The target is a bacterial protein containing a DUF302 domain. Its site is a mostly helical surface with a short loop, and the binder is an antibody Fv.

Target sequence: MLTLSALLLENGLPNLPVLLIEPHRNPGGVWRIKFSYETGEPLSMSADQASTMASNLHEIGEAELADEVDGAIKSAARYASM

Starting binder: VH: EVQLVESGGGLVQPGGSLRLSCAASGFTSNDPPMHWVRQAPGKGLEWVAAIASSLGKTYYADSVKGRFTISADTSKNTAYLQMNSLRAEDTAVYYCSRNDPGTNIRVWGQGTLVTVSS VL: DIQMTQSPSSLSASVGDRVTITCRASQDIKKYLAWYQQKPGKAPKLLIYSASTLQSGVPSRFSGSRSGTDFTLTISSLQPEDFATYYCQQQYSSPRTFGQGTKVEIK

The two are predicted to dock like this:
């Protein structure tokens, strides 16, 4: 797996709005965070990667988006503990 | 040891240009966002610009838009502030600042003085 | 842009006093407010982020609170090393604007 920075640089954040940020369970039963955009492939990352992204988003003043990512991380953790 | 060091400050005439550098060392994580903050002599802090290379985003204060350009060379762990069309009101100590993700500690450099005067 | 109005612009206090500094945002910034301390000739030091969370290594006599768009920094018992200028900064959106500062002077 590429590092989070390399993954983000390669795929980038689209200029388009994120339509949905949600917890997503992969076929192996591992909870991830999925970013869906108006067009293009969804971006999927681990809870740790998403936490780093949320931290960077807060740092640059994208607080609403960062909060949505943090919320999805919390939901994924809750589902994993059920 | 986590450290930020600014350089490139100096005396310049109005309308001139300078390029500031902010060299980072000792950070344990990939290229977190970098900010430039300035402080005119005897005045308060003013946020100037930010770059998040990992997100492909740059941001500027209205007072510097169109004149200043923030950039980074991630291979050198260095951010830059290109300052063009300098004015007397740009005279300030320029700090760079970055959060260290590993420790969650806000790191600042010691600052570099830019003086814009005839 | 979000304007941050800080008050007072300066104050004088004695060691042991309770000191309160306020900052008002021109629009809702939720909890995304930081407090910085700056001593003459030094870079700013982060004291509090997210309105009320102490930065690691900051003494517990510092605290922050929020009521709507009004934010307060409190020093419960002023110490000689607390002589400094204090700034709030909104961290909700870019540009991440600062208040104009409050100079705290020891009597």
């Amino acid at each position: 797996m590429l590092t989070l920075s390399a993954l983000l640089l390669e795929n980038g954040l689209p200029n388009l709005p994120v339509l949905l940020i949600e917890p997503h369970r992969n076929p192996g039963g591992v909870w991830r965070i999925k970013f869906s955009y108006e067009t293009g492939e969804p971006l999927s990352m681990s809870a740790d990667q998403a936490s780093t992204m949320a931290s960077n988003l807060h740092e640059i003043g994208e607080a609403e988006l960062a909060d949505e990512v943090d919320g999805a991380i919390k939901s994924a953790a809750r589902y994993a503990s059920m | 040891e986590v450290q930020l060091v600014e350089s490139g400050g100096g005396l310049v005439q109005p309308g001139g240009s300078l390029r500031l550098s902010c060299a980072a060392s000792g950070f344990t994580s990939n290229d977190p966002p970098m900010h430039w903050v300035r402080q005119a002599p005897g005045k308060g802090l003013e946020w100037v610009a930010a770059i998040a290379s990992s997100l492909g985003k740059t941001y500027y204060a209205d007072s510097v838009k169109g004149r200043f350009t923030i950039s980074a060379d991630t291979s050198k762990n260095t951010a830059y502030l290109q300052m063009n069309s300098l004015r007397a009101e740009d005279t300030a100590v320029y700090y760079c600042s970055r959060n260290d993700p590993g420790t969650n500690i806000r790191v600042w450099g010691q600052g570099t003085l830019v003086t814009v005067s005839s | 842009d979000i304007q941050m109005t800080q008050s007072p612009s300066s104050l004088s206090a004695s060691v042991g006093d309770r000191v309160t500094i306020t900052c008002r945002a021109s629009q809702d910034i939720k909890k995304y407010l930081a407090w910085y301390q700056q001593k003459p000739g030094k870079a700013p030091k982060l004291l509090i982020y997210s309105a009320s969370t102490l930065q690691s290594g900051v003494p517990s006599r510092f605290s922050g609170s929020r009521s709507g768009t009004d934010f307060t920094l409190t020093i419960s018992s002023l110490q000689p090393e607390d002589f400094a200028t204090y700034y709030c900064q909104q961290q909700y959106s870019s540009p991440r604007t600062f208040g104009q500062g409050t100079k705290v002077e020891i009597k």

Numbering runs sequentially along each chain, and residues without a heavy-chain or light-chain label belong to the target. Every structure and every effect on binding here comes from computation, not experiment. Each mutant is made from and compared with the template, the best design so far.

How does binding shift, if at all, with heavy-chain L55I+Y59W?

Prediction: It shifts sharply downward. In the template, heavy-chain Leu55 rests against target Asn56, Leu57 and Ile60, while heavy-chain Tyr59 covers Ile60 and hydrogen-bonds to Glu62. The mutant has no reliable pose. Both replacements keep hydrophobic character, so altered shape or the lost hydroxyl may matter.

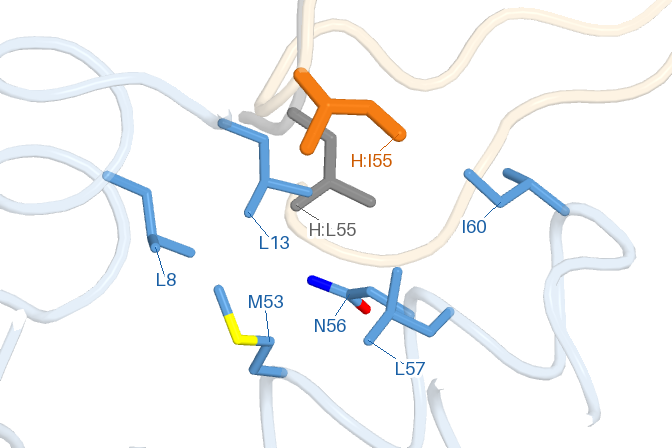
Heavy-chain L55I on the template's pose, with the old side chain gray, the new one orange, and target residues, including Asn56, Leu57 and Ile60, blue. The close-ups each come from a single predicted structure, whose polar contacts are dashed; a bond that most other predictions lack is treated as absent in the text.

Would you expect heavy-chain L55R+Y59W to destabilise the complex?

Prediction: Yes, it is likely much less stable, and no dependable binding mode emerges. Arginine brings charge to where leucine met target Leu57 and Ile60, although the recurring tryptophan replacement could explain both losses.

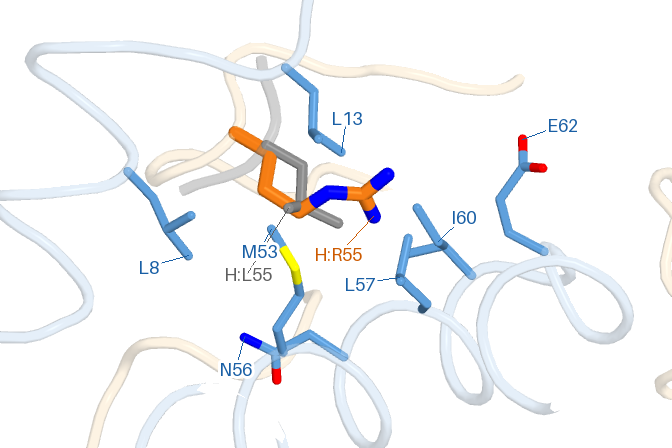
Heavy-chain L55R on the template's pose, near target Asn56, Leu57 and Ile60.

Would heavy-chain P33E hurt the binder's grip on the target?

Prediction: Yes, it would greatly weaken binding. The proline nestles against target Asn56, Glu59 and Ile60, whereas the mutant cannot be placed with confidence. A carboxylate beside Glu59 is plausibly repelled, and the loop may miss proline's rigidity.

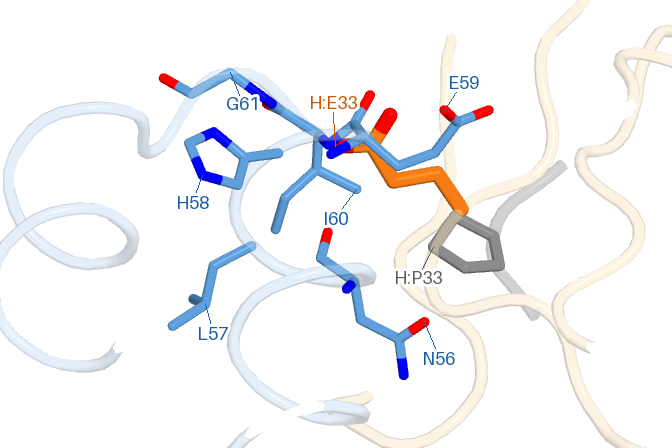
Heavy-chain P33E on the template's pose, near target Asn56, Glu59 and Ile60.

Does heavy-chain K57V+Y59F reduce binding?

Prediction: Yes, it reduces it severely, leaving the pose uncertain. The lysine only grazes target Ile60, while the tyrosine hydrogen-bonds to Glu62. Phenylalanine cannot make that bond, a possible cause, though the valine may also contribute.

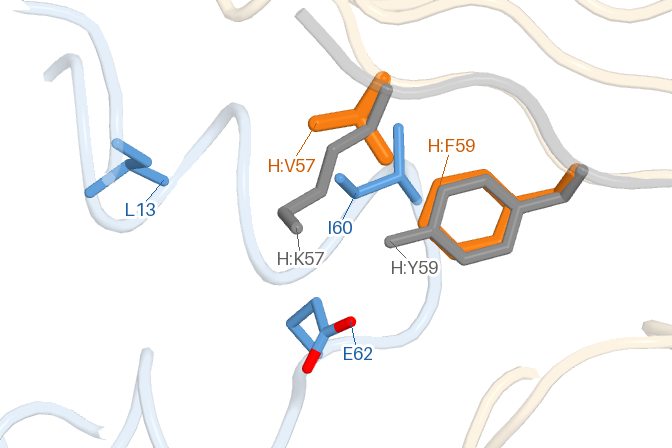
Heavy-chain K57V+Y59F on the template's pose, near target Leu13, Ile60 and Glu62.

Is heavy-chain S53T+P101K expected to enhance or reduce affinity?

Prediction: It is expected to enhance it, and this mutant becomes the template. Neither original residue holds a steady contact. Now the threonine brushes target Leu9 and the lysine reaches Thr52 with a hydrogen bond. Elsewhere, heavy-chain Asp31 gains a hydrogen bond to Asn56, heavy-chain Tyr59 packs against Glu62, and light-chain Arg96 against Glu59. Neither replacement can be credited alone.

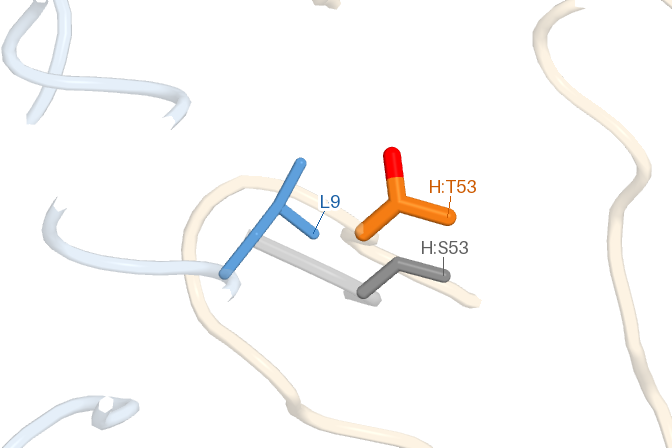
Heavy-chain S53T beside target Leu9.

How does binding shift, if at all, with light-chain Q91S+R96Y?

Prediction: It shifts far downward. The glutamine lightly touches target His58 and Gly61, and the arginine holds Glu59 through a salt bridge and a hydrogen bond to its backbone. The mutant has no trustworthy pose. A rigid aromatic ring may fit poorly here, or the glutamine may support the loop.

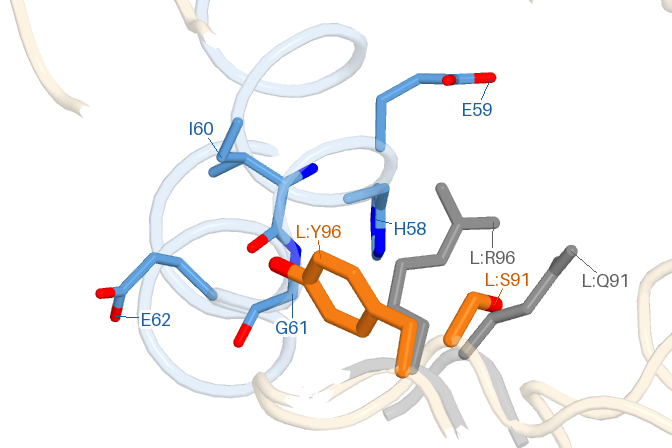
Light-chain Q91S+R96Y on the template's pose, near target His58, Glu59 and Gly61.

Would you expect heavy-chain T53S+G102S to destabilise the complex?

Prediction: No, stability likely stays about the same, and the template is kept. The faint touch on target Leu9 disappears, and heavy-chain position 102 makes no lasting contact either way. This suggests that the threonine adds little.

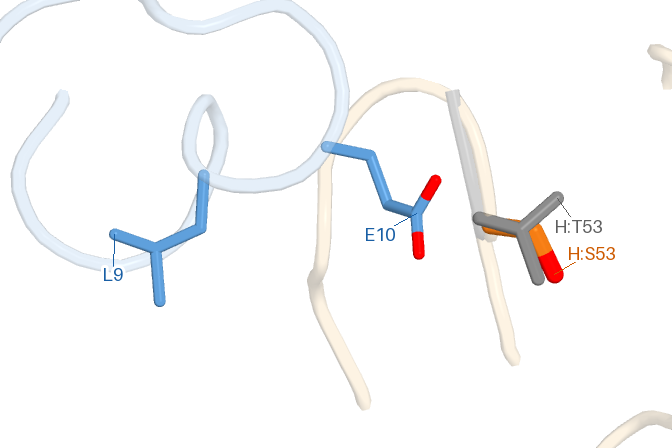
Heavy-chain T53S near target Leu9 and Glu10.

Would heavy-chain A52V+R106S hurt the binder's grip?

Prediction: Yes, it would weaken it drastically. The alanine sits against target Ile60 and the arginine forms a salt bridge with Glu59. Valine may crowd the first contact and serine cannot replace the second, but the pose is unresolved and the effects are inseparable.

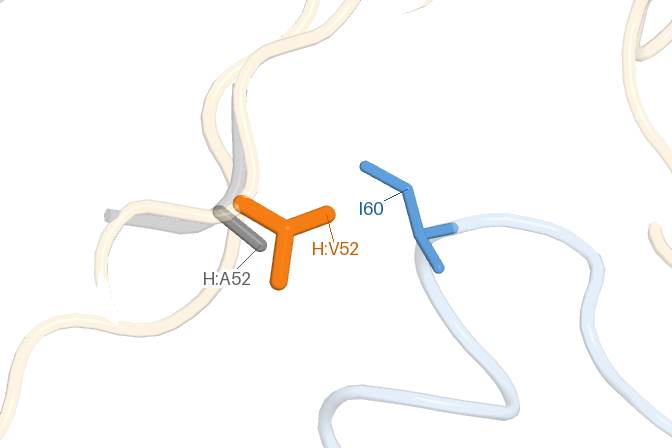
Heavy-chain A52V on the template's pose, beside target Ile60.

Does heavy-chain P33Y + light-chain S94R reduce binding?

Prediction: Yes, by a wide margin. The compact proline lies against the target helix, and the serine hydrogen-bonds to the backbone of Ile60. No convincing pose remains, perhaps because one or both larger side chains lack room.

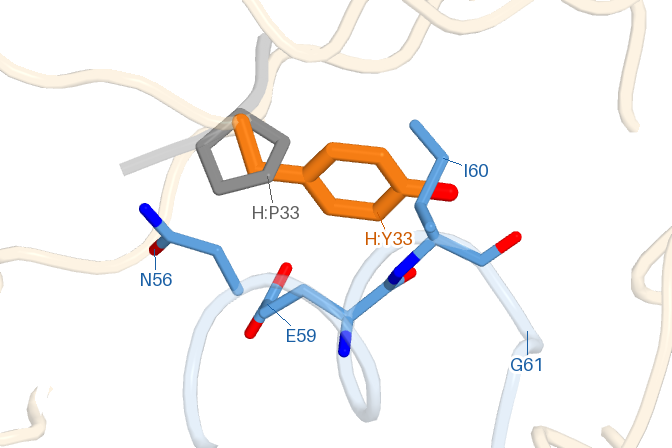
Heavy-chain P33Y on the template's pose, near target Asn56, Glu59 and Ile60.

Is heavy-chain D31N+M34A expected to enhance or reduce affinity?

Prediction: It is expected to reduce it strongly, with no settled pose. The aspartate hydrogen-bonds to target Asn56, as asparagine could in principle, and the methionine has no steady contact. Contacts therefore explain little, though alanine might undermine the loop's internal support.

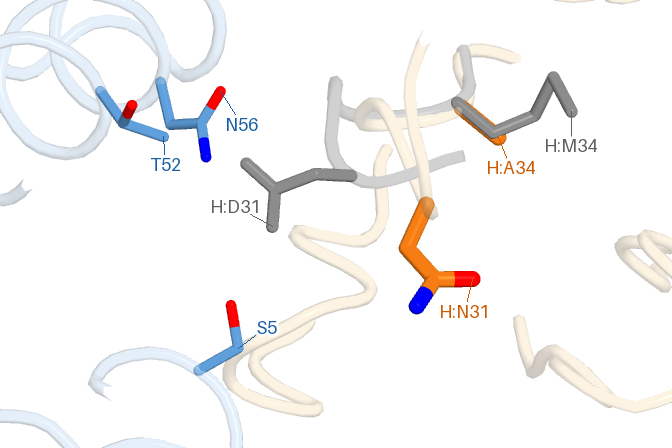
Heavy-chain D31N+M34A on the template's pose, near target Ser5, Thr52 and Asn56.

How does binding shift, if at all, with light-chain Y32R?

Prediction: It shifts steeply downward. The tyrosine lies across target His58, Ala63 and Asp67 and hydrogen-bonds to Asp67. Arginine might seem a natural partner for that aspartate, yet the mutant finds no reliable placement. Opposite charge apparently cannot substitute for tyrosine's fit.

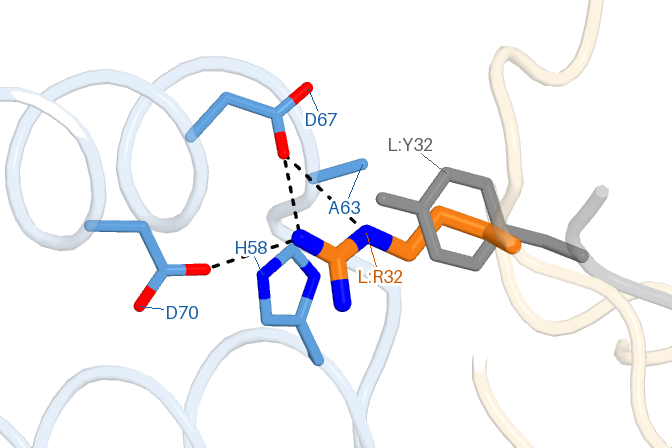
Light-chain Y32R near target His58, Ala63, Asp67 and Asp70.

Would you expect heavy-chain R106H to destabilise the complex?

Prediction: Yes, the complex is likely destabilised. Histidine, shorter and mostly neutral, loses the salt bridge to target Glu59, and the pose moves. Hydrogen bonds from heavy-chain Asp31 to Asn56 and heavy-chain His35 to the Glu59 side chain also go, as does heavy-chain Leu55's packing against Met53. The arginine seems to help position the wider interface.

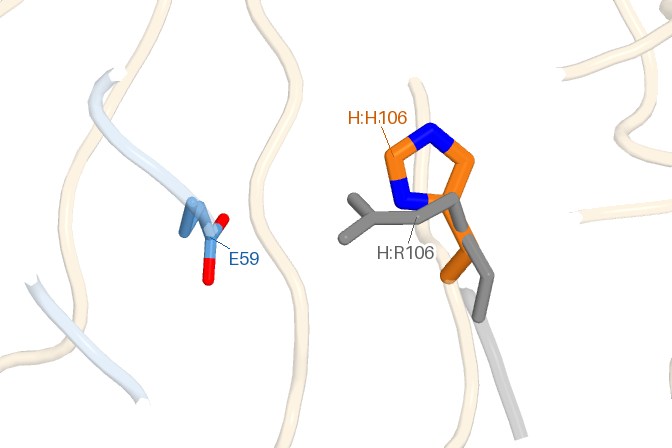
Heavy-chain R106H near target Glu59.

Would heavy-chain K101F hurt the binder's grip?

Prediction: No, binding should hold roughly steady, and the template stays. The hydrogen bond to target Thr52 gives way to packing against Asn11, Met45 and Gln49, plus a bond from the phenylalanine's backbone to Gln49. These contacts belong to a different pose, so they do not simply add to the old interface.

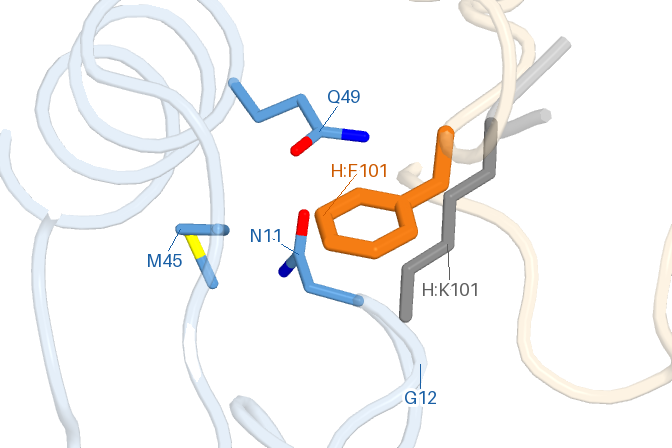
Heavy-chain K101F, with the template laid onto the new pose, near target Asn11, Met45 and Gln49.

Does light-chain Y32F reduce binding?

Prediction: Yes, it reduces it greatly. Only the hydroxyl that bonds to target Asp67 is removed, yet the pose becomes unreliable. Together with the arginine mutant, this suggests a need for a hydrogen-bonding group held on a ring.

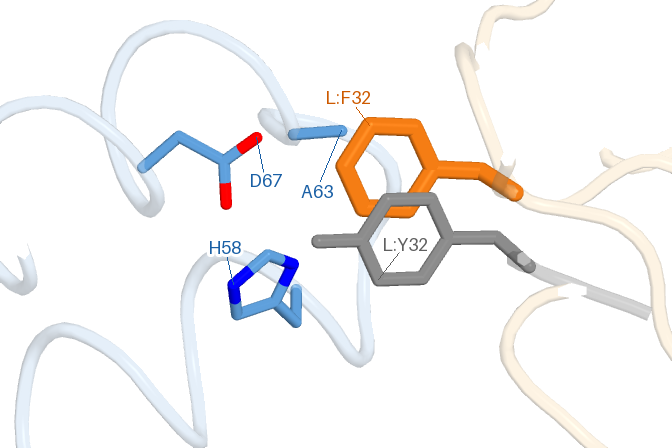
Light-chain Y32F near target His58, Ala63 and Asp67.

Is heavy-chain S29D + light-chain K30S expected to enhance or reduce affinity?

Prediction: It is expected to reduce it heavily. Heavy-chain Ser29 has no persistent contact, while light-chain Lys30 forms a salt bridge with target Asp67 in this template. The mutant has no clear pose. Both replacements make the binder more negative, which probably suits this acidic site poorly.

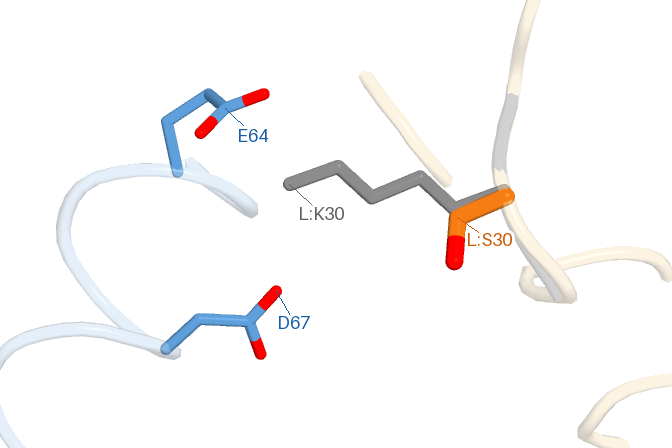
Light-chain K30S on the template's pose, near target Glu64 and Asp67.

How does binding shift, if at all, with light-chain S94G?

Prediction: It shifts a long way downward, and the placement becomes doubtful. Glycine lacks the hydroxyl that bonds to the backbone of target Ile60. Losing that bond, loosening the loop, or both could be responsible.

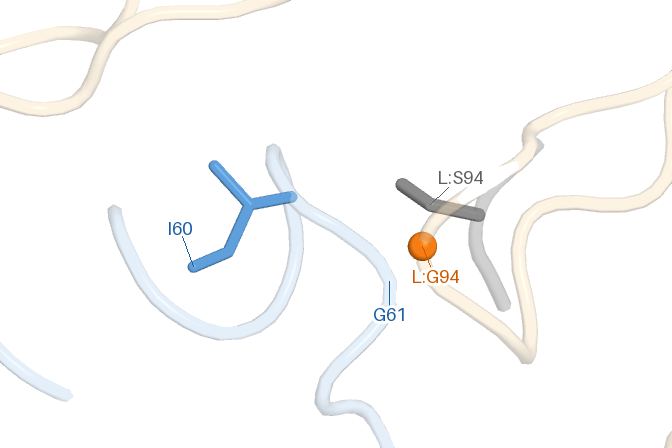
Light-chain S94G near target Ile60 and Gly61.

Would you expect heavy-chain K57L+N99L to destabilise the complex?

Prediction: No, it is likely stabilised, and this mutant becomes the template. Heavy-chain Lys57 lies against target Leu13, whereas its replacement meets Leu7 and Ile60. Heavy-chain position 99 just skims Glu59 before and after. Light-chain Tyr92 and Arg96 lose packing against Glu64 and Glu59, respectively. A better hydrophobic match may outweigh those losses, though neither leucine is tested alone.

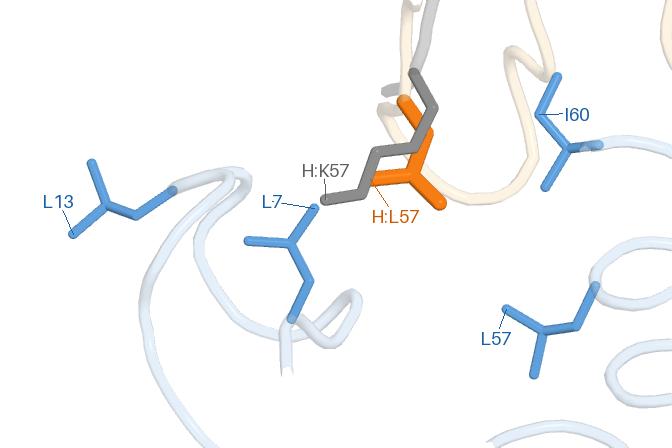
Heavy-chain K57L near target Leu7, Leu13, Leu57 and Ile60.

Would light-chain R96L hurt the binder's grip?

Prediction: No, it would improve it, and the replacement joins the template. Arginine's salt bridge and hydrogen bond to target Glu59 vanish, and leucine only brushes Glu59 and Gly61. Heavy-chain Ala50 takes over from heavy-chain Ala52 against Ile60. These contacts do not readily explain the gain. Perhaps burying the arginine costs more than its bonds repay when heavy-chain Arg106 already pairs with Glu59.

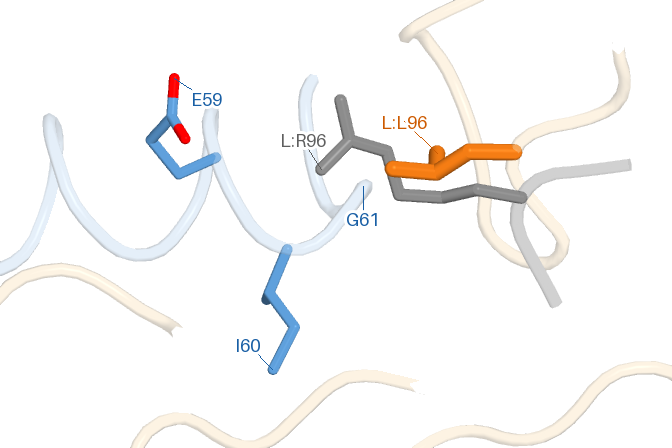
Light-chain R96L near target Glu59, Ile60 and Gly61.

The best design overall combines heavy-chain S53T+K57L+N99L+P101K with light-chain R96L. It is predicted to bind far better than the starting binder, with moderate confidence in its modelled interface.

Final binder: VH: EVQLVESGGGLVQPGGSLRLSCAASGFTSNDPPMHWVRQAPGKGLEWVAAIATSLGLTYYADSVKGRFTISADTSKNTAYLQMNSLRAEDTAVYYCSRLDKGTNIRVWGQGTLVTVSS VL: DIQMTQSPSSLSASVGDRVTITCRASQDIKKYLAWYQQKPGKAPKLLIYSASTLQSGVPSRFSGSRSGTDFTLTISSLQPEDFATYYCQQQYSSPLTFGQGTKVEIK

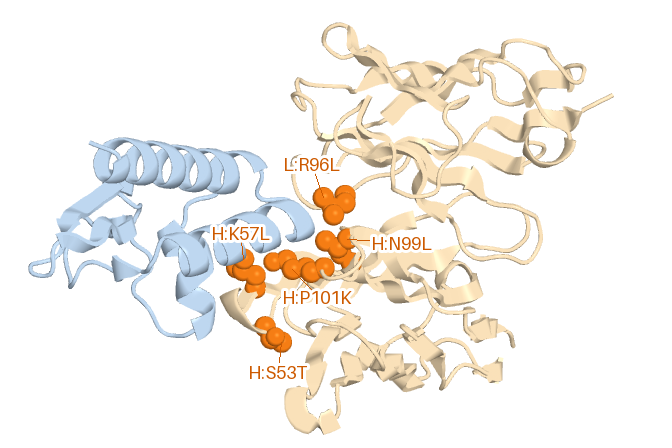
The final complex, with the target pale blue, the binder pale orange, and side chains that differ from the start as orange spheres.

The predictions favor a binder that surrounds target Ile60 and the nearby Leu7 and Leu57 with well-fitted nonpolar groups, here heavy-chain Ala50, Leu55, Leu57 and the ring of Tyr59. Compact heavy-chain Pro33 suits the surface at Asn56 and Glu59, while heavy-chain Asp31 and Ser54 offer hydrogen bonds to Asn56.

Around this patch they favor precisely placed polar groups. Target Glu59 takes a salt bridge from heavy-chain Arg106, a bond to its backbone from heavy-chain His35 and packing from heavy-chain Leu99, with leucine preferred over a second arginine at light-chain position 96. Heavy-chain Tyr59 bonds to Glu62, and light-chain Lys30 and Tyr92 engage Glu64. Single replacements argue most clearly for keeping the hydroxyls of light-chain Tyr32, at Asp67, and light-chain Ser94, at the Ile60 backbone.

The predictions disfavor removing those hydroxyls, placing glutamate at heavy-chain position 33, or giving up heavy-chain Arg106. Paired replacements suggest, less certainly, avoiding extra bulk at heavy-chain positions 33, 52 and 59 and light-chain position 94, tyrosine at light-chain position 96, and loss of light-chain Lys30.